Variants of a minibinder against Paracoccus acetaldehyde dehydrogenase

The surface that this binder covers on Paracoccus acetaldehyde dehydrogenase is made mostly of loops, with contributions from a few helical and strand residues. It is rich in glycine and serine, with charged and hydrophobic side chains scattered among them.

The target sequence is: MNRITATQAALDLLAEIEATHGPVMFHLSGGCCDGTAPMVYAQGDFRIGANDVQLGTVGTAPFWTGSLQAEAWADTDLAVDAVPGRGSGFSLDNAMDRHFVLRPPTCAA

The starting minibinder, 94 residues long, is: SRRFGFNFDNLDVAFEAVVEDGRLVLAIRIIPAREEYVDSDGRVWDIGGTYALPIENPDERPTVDDVDFDELNVPDELKAVMRENARRFFRRFR

Co-folded model of the target and the binder:
């Protein structure tokens, strides 16, 4: 069961990142506004912990989040989208001209 | 530059080696799952945010010994986990 979908814009950005970095994964942190956008890591560059669960797959990239976040969004249809501008933080999209966002936004949670 | 992430006790932590003002630093982001983080002794911490630690020997491949995690005001158990994961992070440096 895939609990995450993706727009075509997100799939296009993902393909560009994969062309440069090889296989990647998403991890959605459960923090405040700074932690509500998914981060993109090369596969193996995020150590999956006991509290992480896989929500599904975006293209070929697995999408992980913490168990508290998976519970918090159990009733929400989440999609990954891409919008213009640099992403924040430590994600592989922070040097791109577009970055990943969630729909609906989870910032206020 | 390389990025590495992990979680510990509902904290998400990310590492990145970046150059700031001509110096190599370990950038660290801590993202707690709740408004407050409570450690195993019951102490309440406000530790969410971004931190930077100098990497003291940038002329060679960095190791965990090139970073002083005791400069961080965070729980000791988190510092221990950070050192373990920094060891993994720096082994992937090239």
């Amino acid at each position: 069961m895939n609990r995450i979908t993706a727009t075509q814009a997100a799939l296009d950005l993902l393909a560009e990142i994969e062309a440069t970095h090889g296989p990647v994964m998403f991890h959605l942190s459960g923090g405040c506004c700074d932690g509500t956008a998914p981060m993109v890591y090369a596969q193996g560059d995020f150590r999956i912990g006991a509290n992480d669960v896989q929500l599904g797959t975006v293209g070929t990239a697995p999408f992980w989040t913490g168990s508290l976040q998976a519970e918090a969004w159990a009733d929400t249809d989440l999609a990954v989208d891409a919008v213009p501008g640099r992403g924040s933080g430590f994600s592989l999209d922070n040097a791109m001209d577009r970055h990943f966002v969630l729909r609906p936004p989870t910032c206020a949670a | 530059s390389r990025r590495f992430g992990f979680n510990f006790d509902n904290l998400d932590v990310a590492f990145e080696a970046v150059v700031e003002d001509g110096r190599l630093v370990l950038a660290i982001r801590i993202i707690p799952a709740r408004e407050e983080y409570v450690d195993s002794d019951g102490r309440v911490w406000d530790i969410g945010g971004t931190y930077a630690l100098p990497i003291e020997n940038p002329d060679e491949r960095p190791t965990v010994d090139d970073v002083d995690f005791d400069e961080l005001n965070v729980p000791d158990e988190l510092k221990a986990v950070m050192r373990e994961n920094a060891r993994r992070f720096f082994r992937r440096f090239r």

All structures and outcomes here come from computer prediction, and none has been measured at the bench. Each design is made from the running best and ranked against it. At first that is the starting binder, which has no reliably predicted position on the target.

The first design puts isoleucine in place of Phe6, in the binder's first strand, and ranks lower than the start. An aromatic ring gives way to a smaller, branched side chain. Neither binder docks convincingly, so there are no contacts to explain the difference.

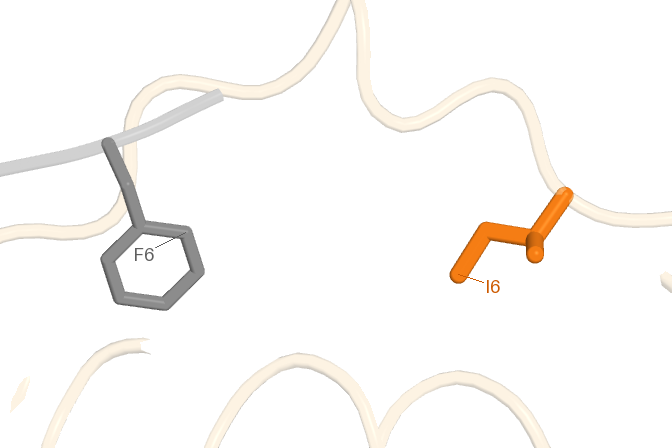
Isoleucine in place of Phe6, with the old binder laid onto the new pose, the old side chain gray and the new one orange; target residues, blue in close-ups, are too distant to draw. Each close-up shows one of several predicted models, with close polar atoms joined by dashes; the text counts only contacts that most of the models share.

Isoleucine in place of Asn7, together with asparagine in place of Arg88, is expected to hurt. The first strand loses a polar amide and the binder's helix a positive charge. The placement is still uncertain, and the two effects cannot be separated.

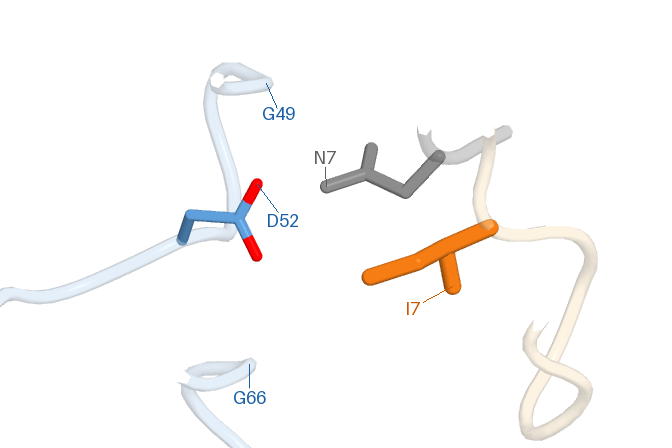
Isoleucine in place of Asn7, with target Gly49, Asp52 and Gly66.

Glutamate in place of Arg92 underperforms in silico. This reverses a charge on the binder's helix, but without a dependable pose on either side of the comparison, the loss cannot be traced to a contact.

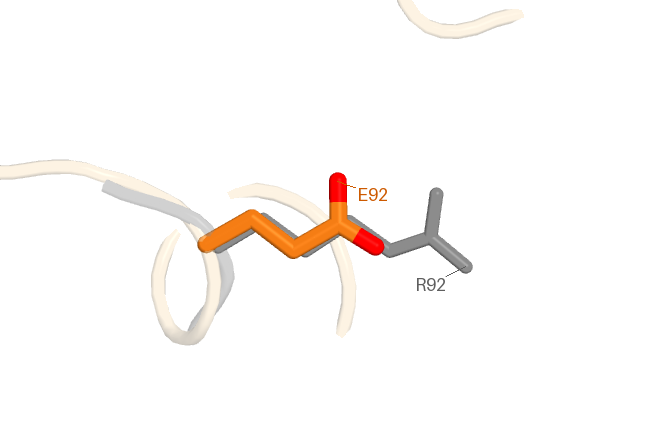
Glutamate in place of Arg92, with the old binder overlaid on the new pose and no target residue near enough to draw.

A design with glycine in place of Phe4 and leucine in place of Asp12 ranks lower. It strips a ring from the first strand and trades an acid for a hydrophobic group in the second. Again no definite complex emerges, and the start remains the running best.

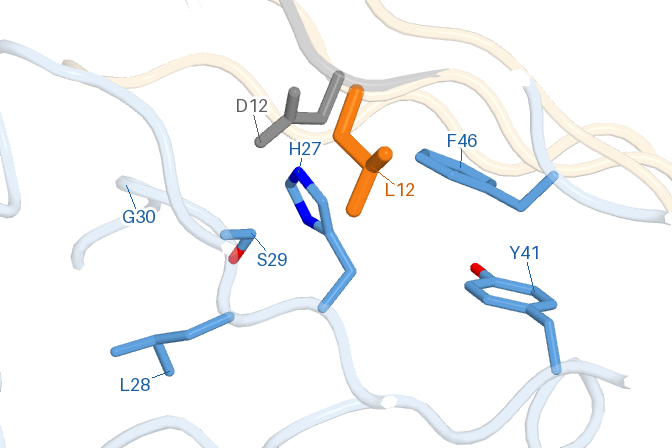
Leucine in place of Asp12, with target His27, Ser29, Tyr41 and Phe46 among the residues drawn.

Aspartate in place of Thr50, in the sixth strand, is predicted to stabilize the complex. The binder now takes up a well-defined position on the target. Asp50 itself makes no consistent contact there, so the contacts do not explain the gain. This design becomes the running best, and Asp50 is carried forward.

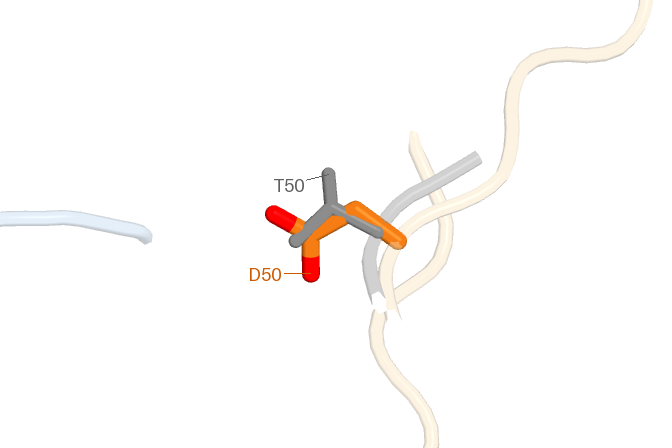
Aspartate in place of Thr50, with no target residue close enough to show.

Tryptophan in place of Gly5 is predicted to destabilize the complex severely. In the running best, the backbone of this first-strand glycine hydrogen-bonds to the backbones of target Asp45 and Arg47. With tryptophan, the binder can no longer be placed reliably. Main-chain pairing needs a close approach, and a bulky indole probably prevents it.

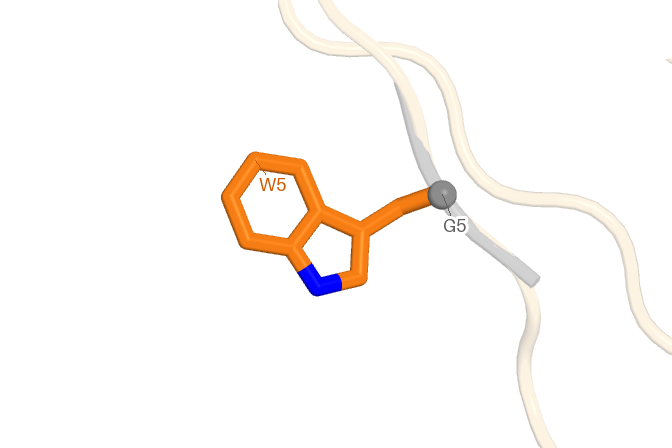
Tryptophan in place of Gly5, with the old binder superposed on the new pose and no target residue in range.

With phenylalanine in place of Arg29, the design ranks far lower. From the third strand, the arginine forms a salt bridge with target Asp34 and lies against target Phe90, whereas the mutant has no settled pose. A phenyl ring might still suit Phe90, but it offers nothing to a carboxylate, which suggests that the charge matters.

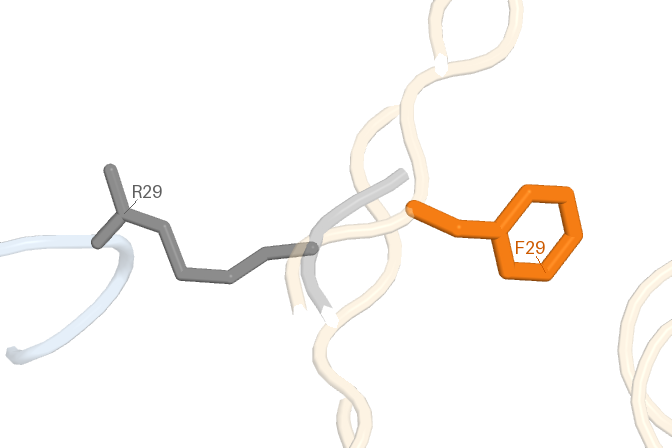
Phenylalanine in place of Arg29, with the old binder laid onto the new pose and no target residue nearby.

Serine in place of Pro32 underperforms badly in silico. The proline, also in the third strand, only grazes target Gly30 and Gly31, yet without it the docking becomes uncertain. So light a contact hardly explains the loss. The ring may instead be holding the binder's backbone in a useful shape.

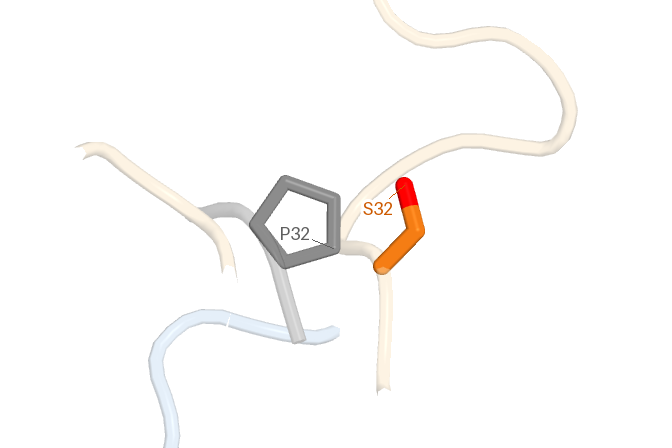
Serine in place of Pro32, with no target residue within drawing distance.

Combining isoleucine in place of Arg29 with glutamate in place of Asn85 is expected to hurt. Isoleucine cannot reproduce the salt bridge to target Asp34, and the helix gives up an asparagine that hydrogen-bonds to target Arg47. A glutamate could in principle pair with that arginine, but no trustworthy pose remains to show it, and either mutation may be responsible.

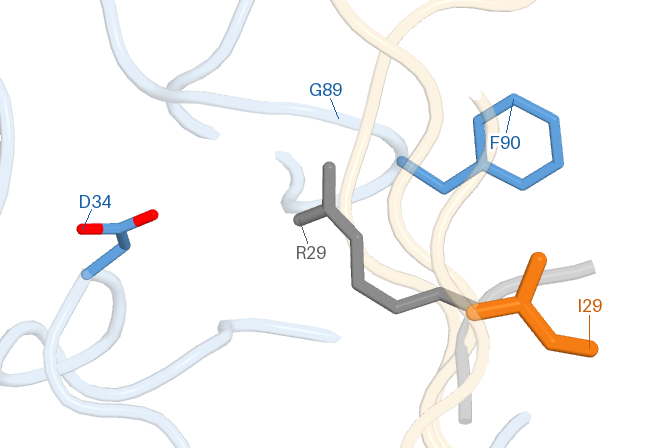
Isoleucine in place of Arg29, with target Asp34, Gly89 and Phe90.

Tyrosine in place of Gly5, paired with glutamine in place of Glu84, ranks much lower. One mutation puts a large ring where the backbones meet, and the other neutralizes a helix residue that forms a salt bridge with target Arg47. Both could contribute to the loss of a defined pose.

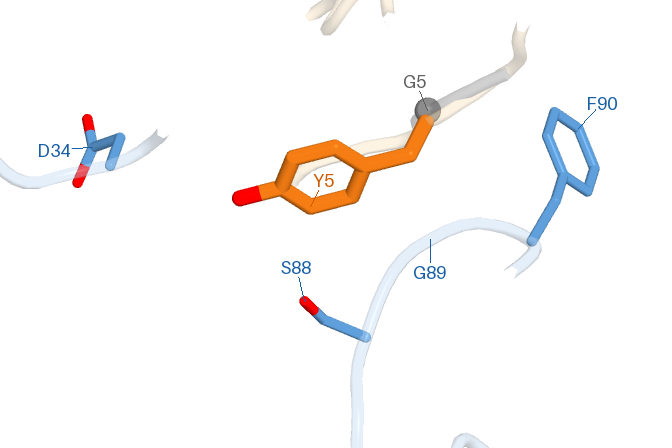
Tyrosine in place of Gly5, with the old binder overlaid on the new pose, and target Asp34, Ser88, Gly89 and Phe90.

Lysine in place of Arg2 and histidine in place of Asn7 are together predicted to destabilize the complex greatly. Binder Arg2 merely brushes target Asp45, while Asn7 rests against target Phe46 and Asp52 and shares a backbone hydrogen bond with target Arg47. The mutant's position is unresolved. Since lysine keeps the charge at a peripheral site, histidine is the likelier cause, though it is not tested alone.

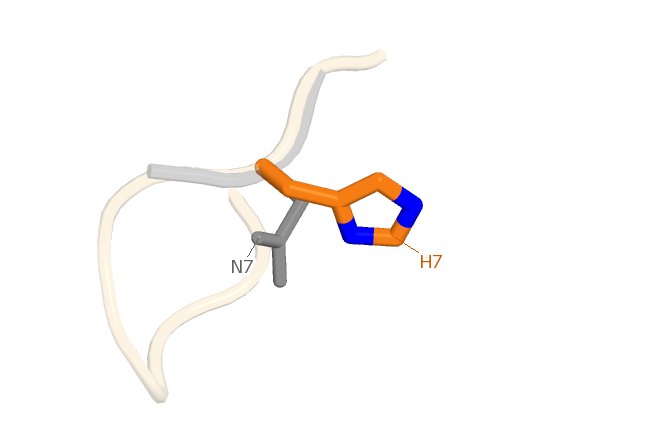
Histidine in place of Asn7, with the old binder superposed on the new pose and no target residue close by.

The design carrying lysine in place of Asn7 and aspartate in place of Glu84 underperforms by a wide margin in silico, and it has no credible docked position. A long, charged lysine may fit poorly where the compact amide sat. Aspartate keeps its charge but is one methylene shorter than glutamate, and may fall short of target Arg47.

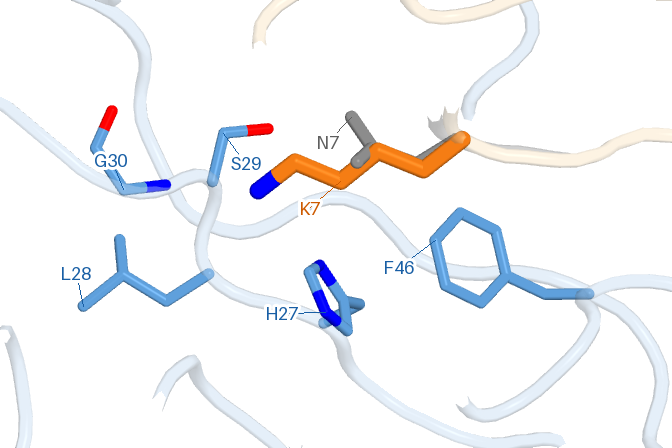
Lysine in place of Asn7, with the old binder laid onto the new pose, and target His27, Leu28, Ser29, Gly30 and Phe46.

Methionine in place of Gly5, along with valine in place of Phe15, is expected to hurt a great deal. The pose is lost, as it was with the other large residues at position 5, so even a flexible side chain may obstruct the backbone pairing. Binder Phe15 makes only glancing contact with target Phe90, although shrinking it could also disturb the binder's own fold.

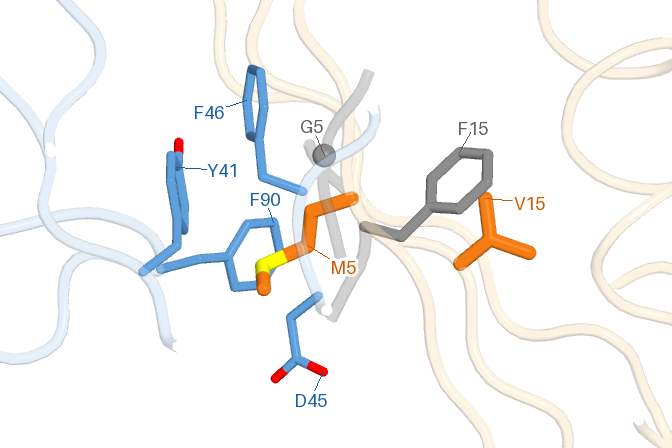
Methionine in place of Gly5 and valine in place of Phe15, with target Tyr41, Asp45, Phe46 and Phe90.

Threonine in place of Asp12, along with arginine in place of Ala27, far outperforms the running best in silico. Asp12 lay against target His27 and Ser29 and hydrogen-bonded to the serine, but it also sat close to the negative charge of target Asp52. Threonine gives up that hydrogen bond and nestles against target Ser29 and Phe46, presumably relieving the repulsion. Meanwhile Arg27 lies against target Phe90, which alanine scarcely reached.

Elsewhere, binder Arg3 gains contact with target Leu92, binder Asn7 trades its packing against target Asp52 for a hydrogen bond, and binder Asn10 stops packing against target Asn51 and Leu68. Neither mutation can be credited alone, and both pass into the new running best.

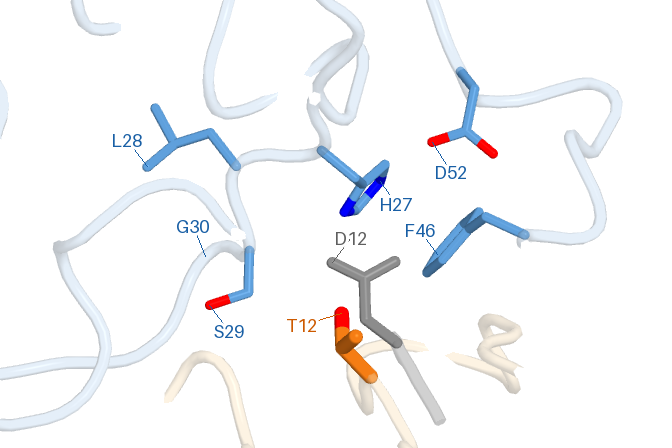
Threonine in place of Asp12, with target His27, Ser29, Phe46 and Asp52 among the residues drawn.

On this background, glutamate in place of Arg92 ranks lower, as it did on the starting binder. This time the contacts suggest why. The arginine forms a salt bridge with target Asp45, and glutamate instead brings two negative charges together. Binder Arg88 also loses its packing against target Arg47.

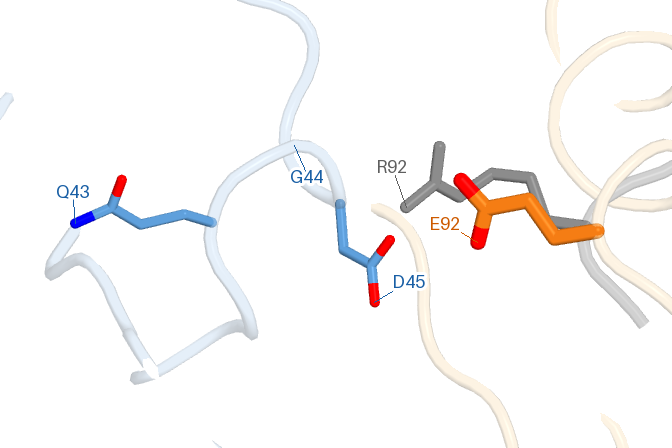
Glutamate in place of Arg92, with target Gln43, Gly44 and Asp45.

Arginine in place of Glu16, in the second strand, is predicted to stabilize the complex substantially. The glutamate already leaned on target Phe90. Arginine keeps that contact, extends it to target Gly89 and hydrogen-bonds to the glycine's backbone. A guanidinium can donate to a carbonyl where a carboxylate cannot, which plausibly accounts for part of the gain. Binder Arg3 also exchanges a hydrogen bond to target Asn94 for one to the Gly89 backbone, while binder Asn7 bonds to the backbone of target Asn51 and regains its packing against Asp52. This becomes the running best.

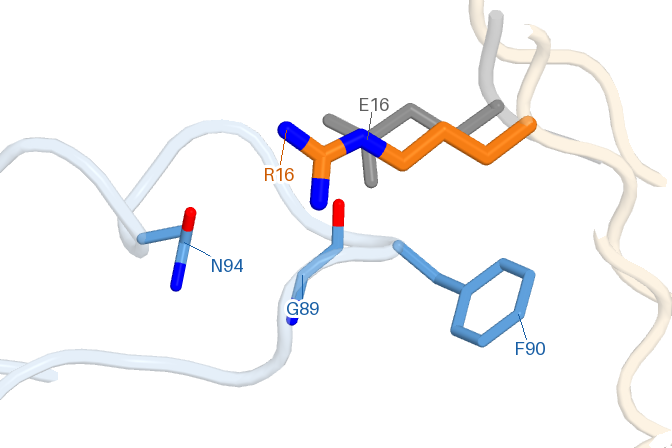
Arginine in place of Glu16, with target Gly89, Phe90 and Asn94.

Tyrosine in place of Gly5, now with methionine in place of Ala33, ranks far lower. Ala33, in a binder loop, sits against target Leu68, and Gly5 pairs with the backbone of target Asp45 and Arg47. The mutant has no dependable pose. Crowding at position 5 would fit the earlier results, but the methionine may contribute too.

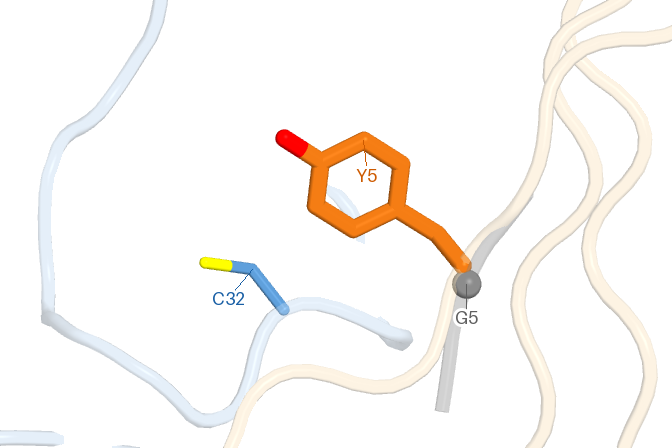
Tyrosine in place of Gly5, with the old binder overlaid on the new pose, and target Cys32.

The best design overall thus carries Thr12, Arg16, Arg27 and Asp50. It ranks far higher than the start, and its interface is predicted with confidence.

Its sequence is: SRRFGFNFDNLTVAFRAVVEDGRLVLRIRIIPAREEYVDSDGRVWDIGGDYALPIENPDERPTVDDVDFDELNVPDELKAVMRENARRFFRRFR

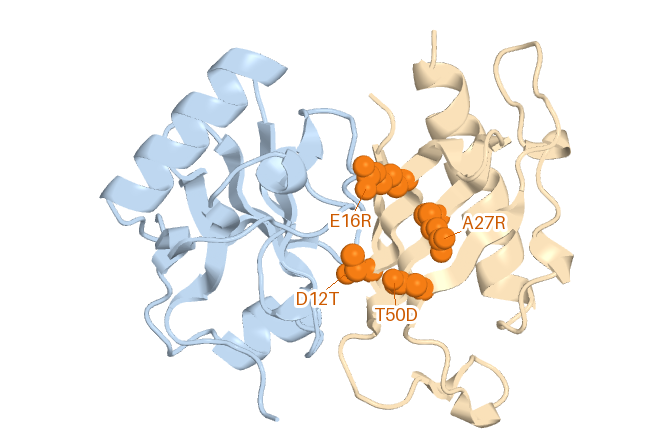
The whole final complex, with the target pale blue, the binder pale orange and the side chains that differ from the start as orange spheres.

Against this target, the predictions favor a binder whose first strand pairs with the backbone of target Asp45 and Arg47. Glycine suits binder position 5, and every design with a large residue there fares much worse. Near target Asp52, they favor compact, neutral side chains: asparagine at binder position 7 for hydrogen bonding, and threonine rather than an acid at 12, although both are judged only from paired mutations.

Around target Phe90, the favored side chain is arginine, which offers both a surface to pack against and hydrogen-bond donors. Binder Arg3, Arg16, Arg27 and Arg29 all meet this residue, with Arg3 and Arg16 also bonding to target Gly89, and Arg29 to target Asp34 and Ser88. On the binder's helix, Glu84 and Asn85 engage target Arg47, and Arg92 complements target Asp45. Binder Pro32 and Asp50 are also preferred, for reasons the contacts leave open. The predictions argue against bulk at position 5, a hydrophobic replacement for Arg29, and negative charge beside the target's aspartates.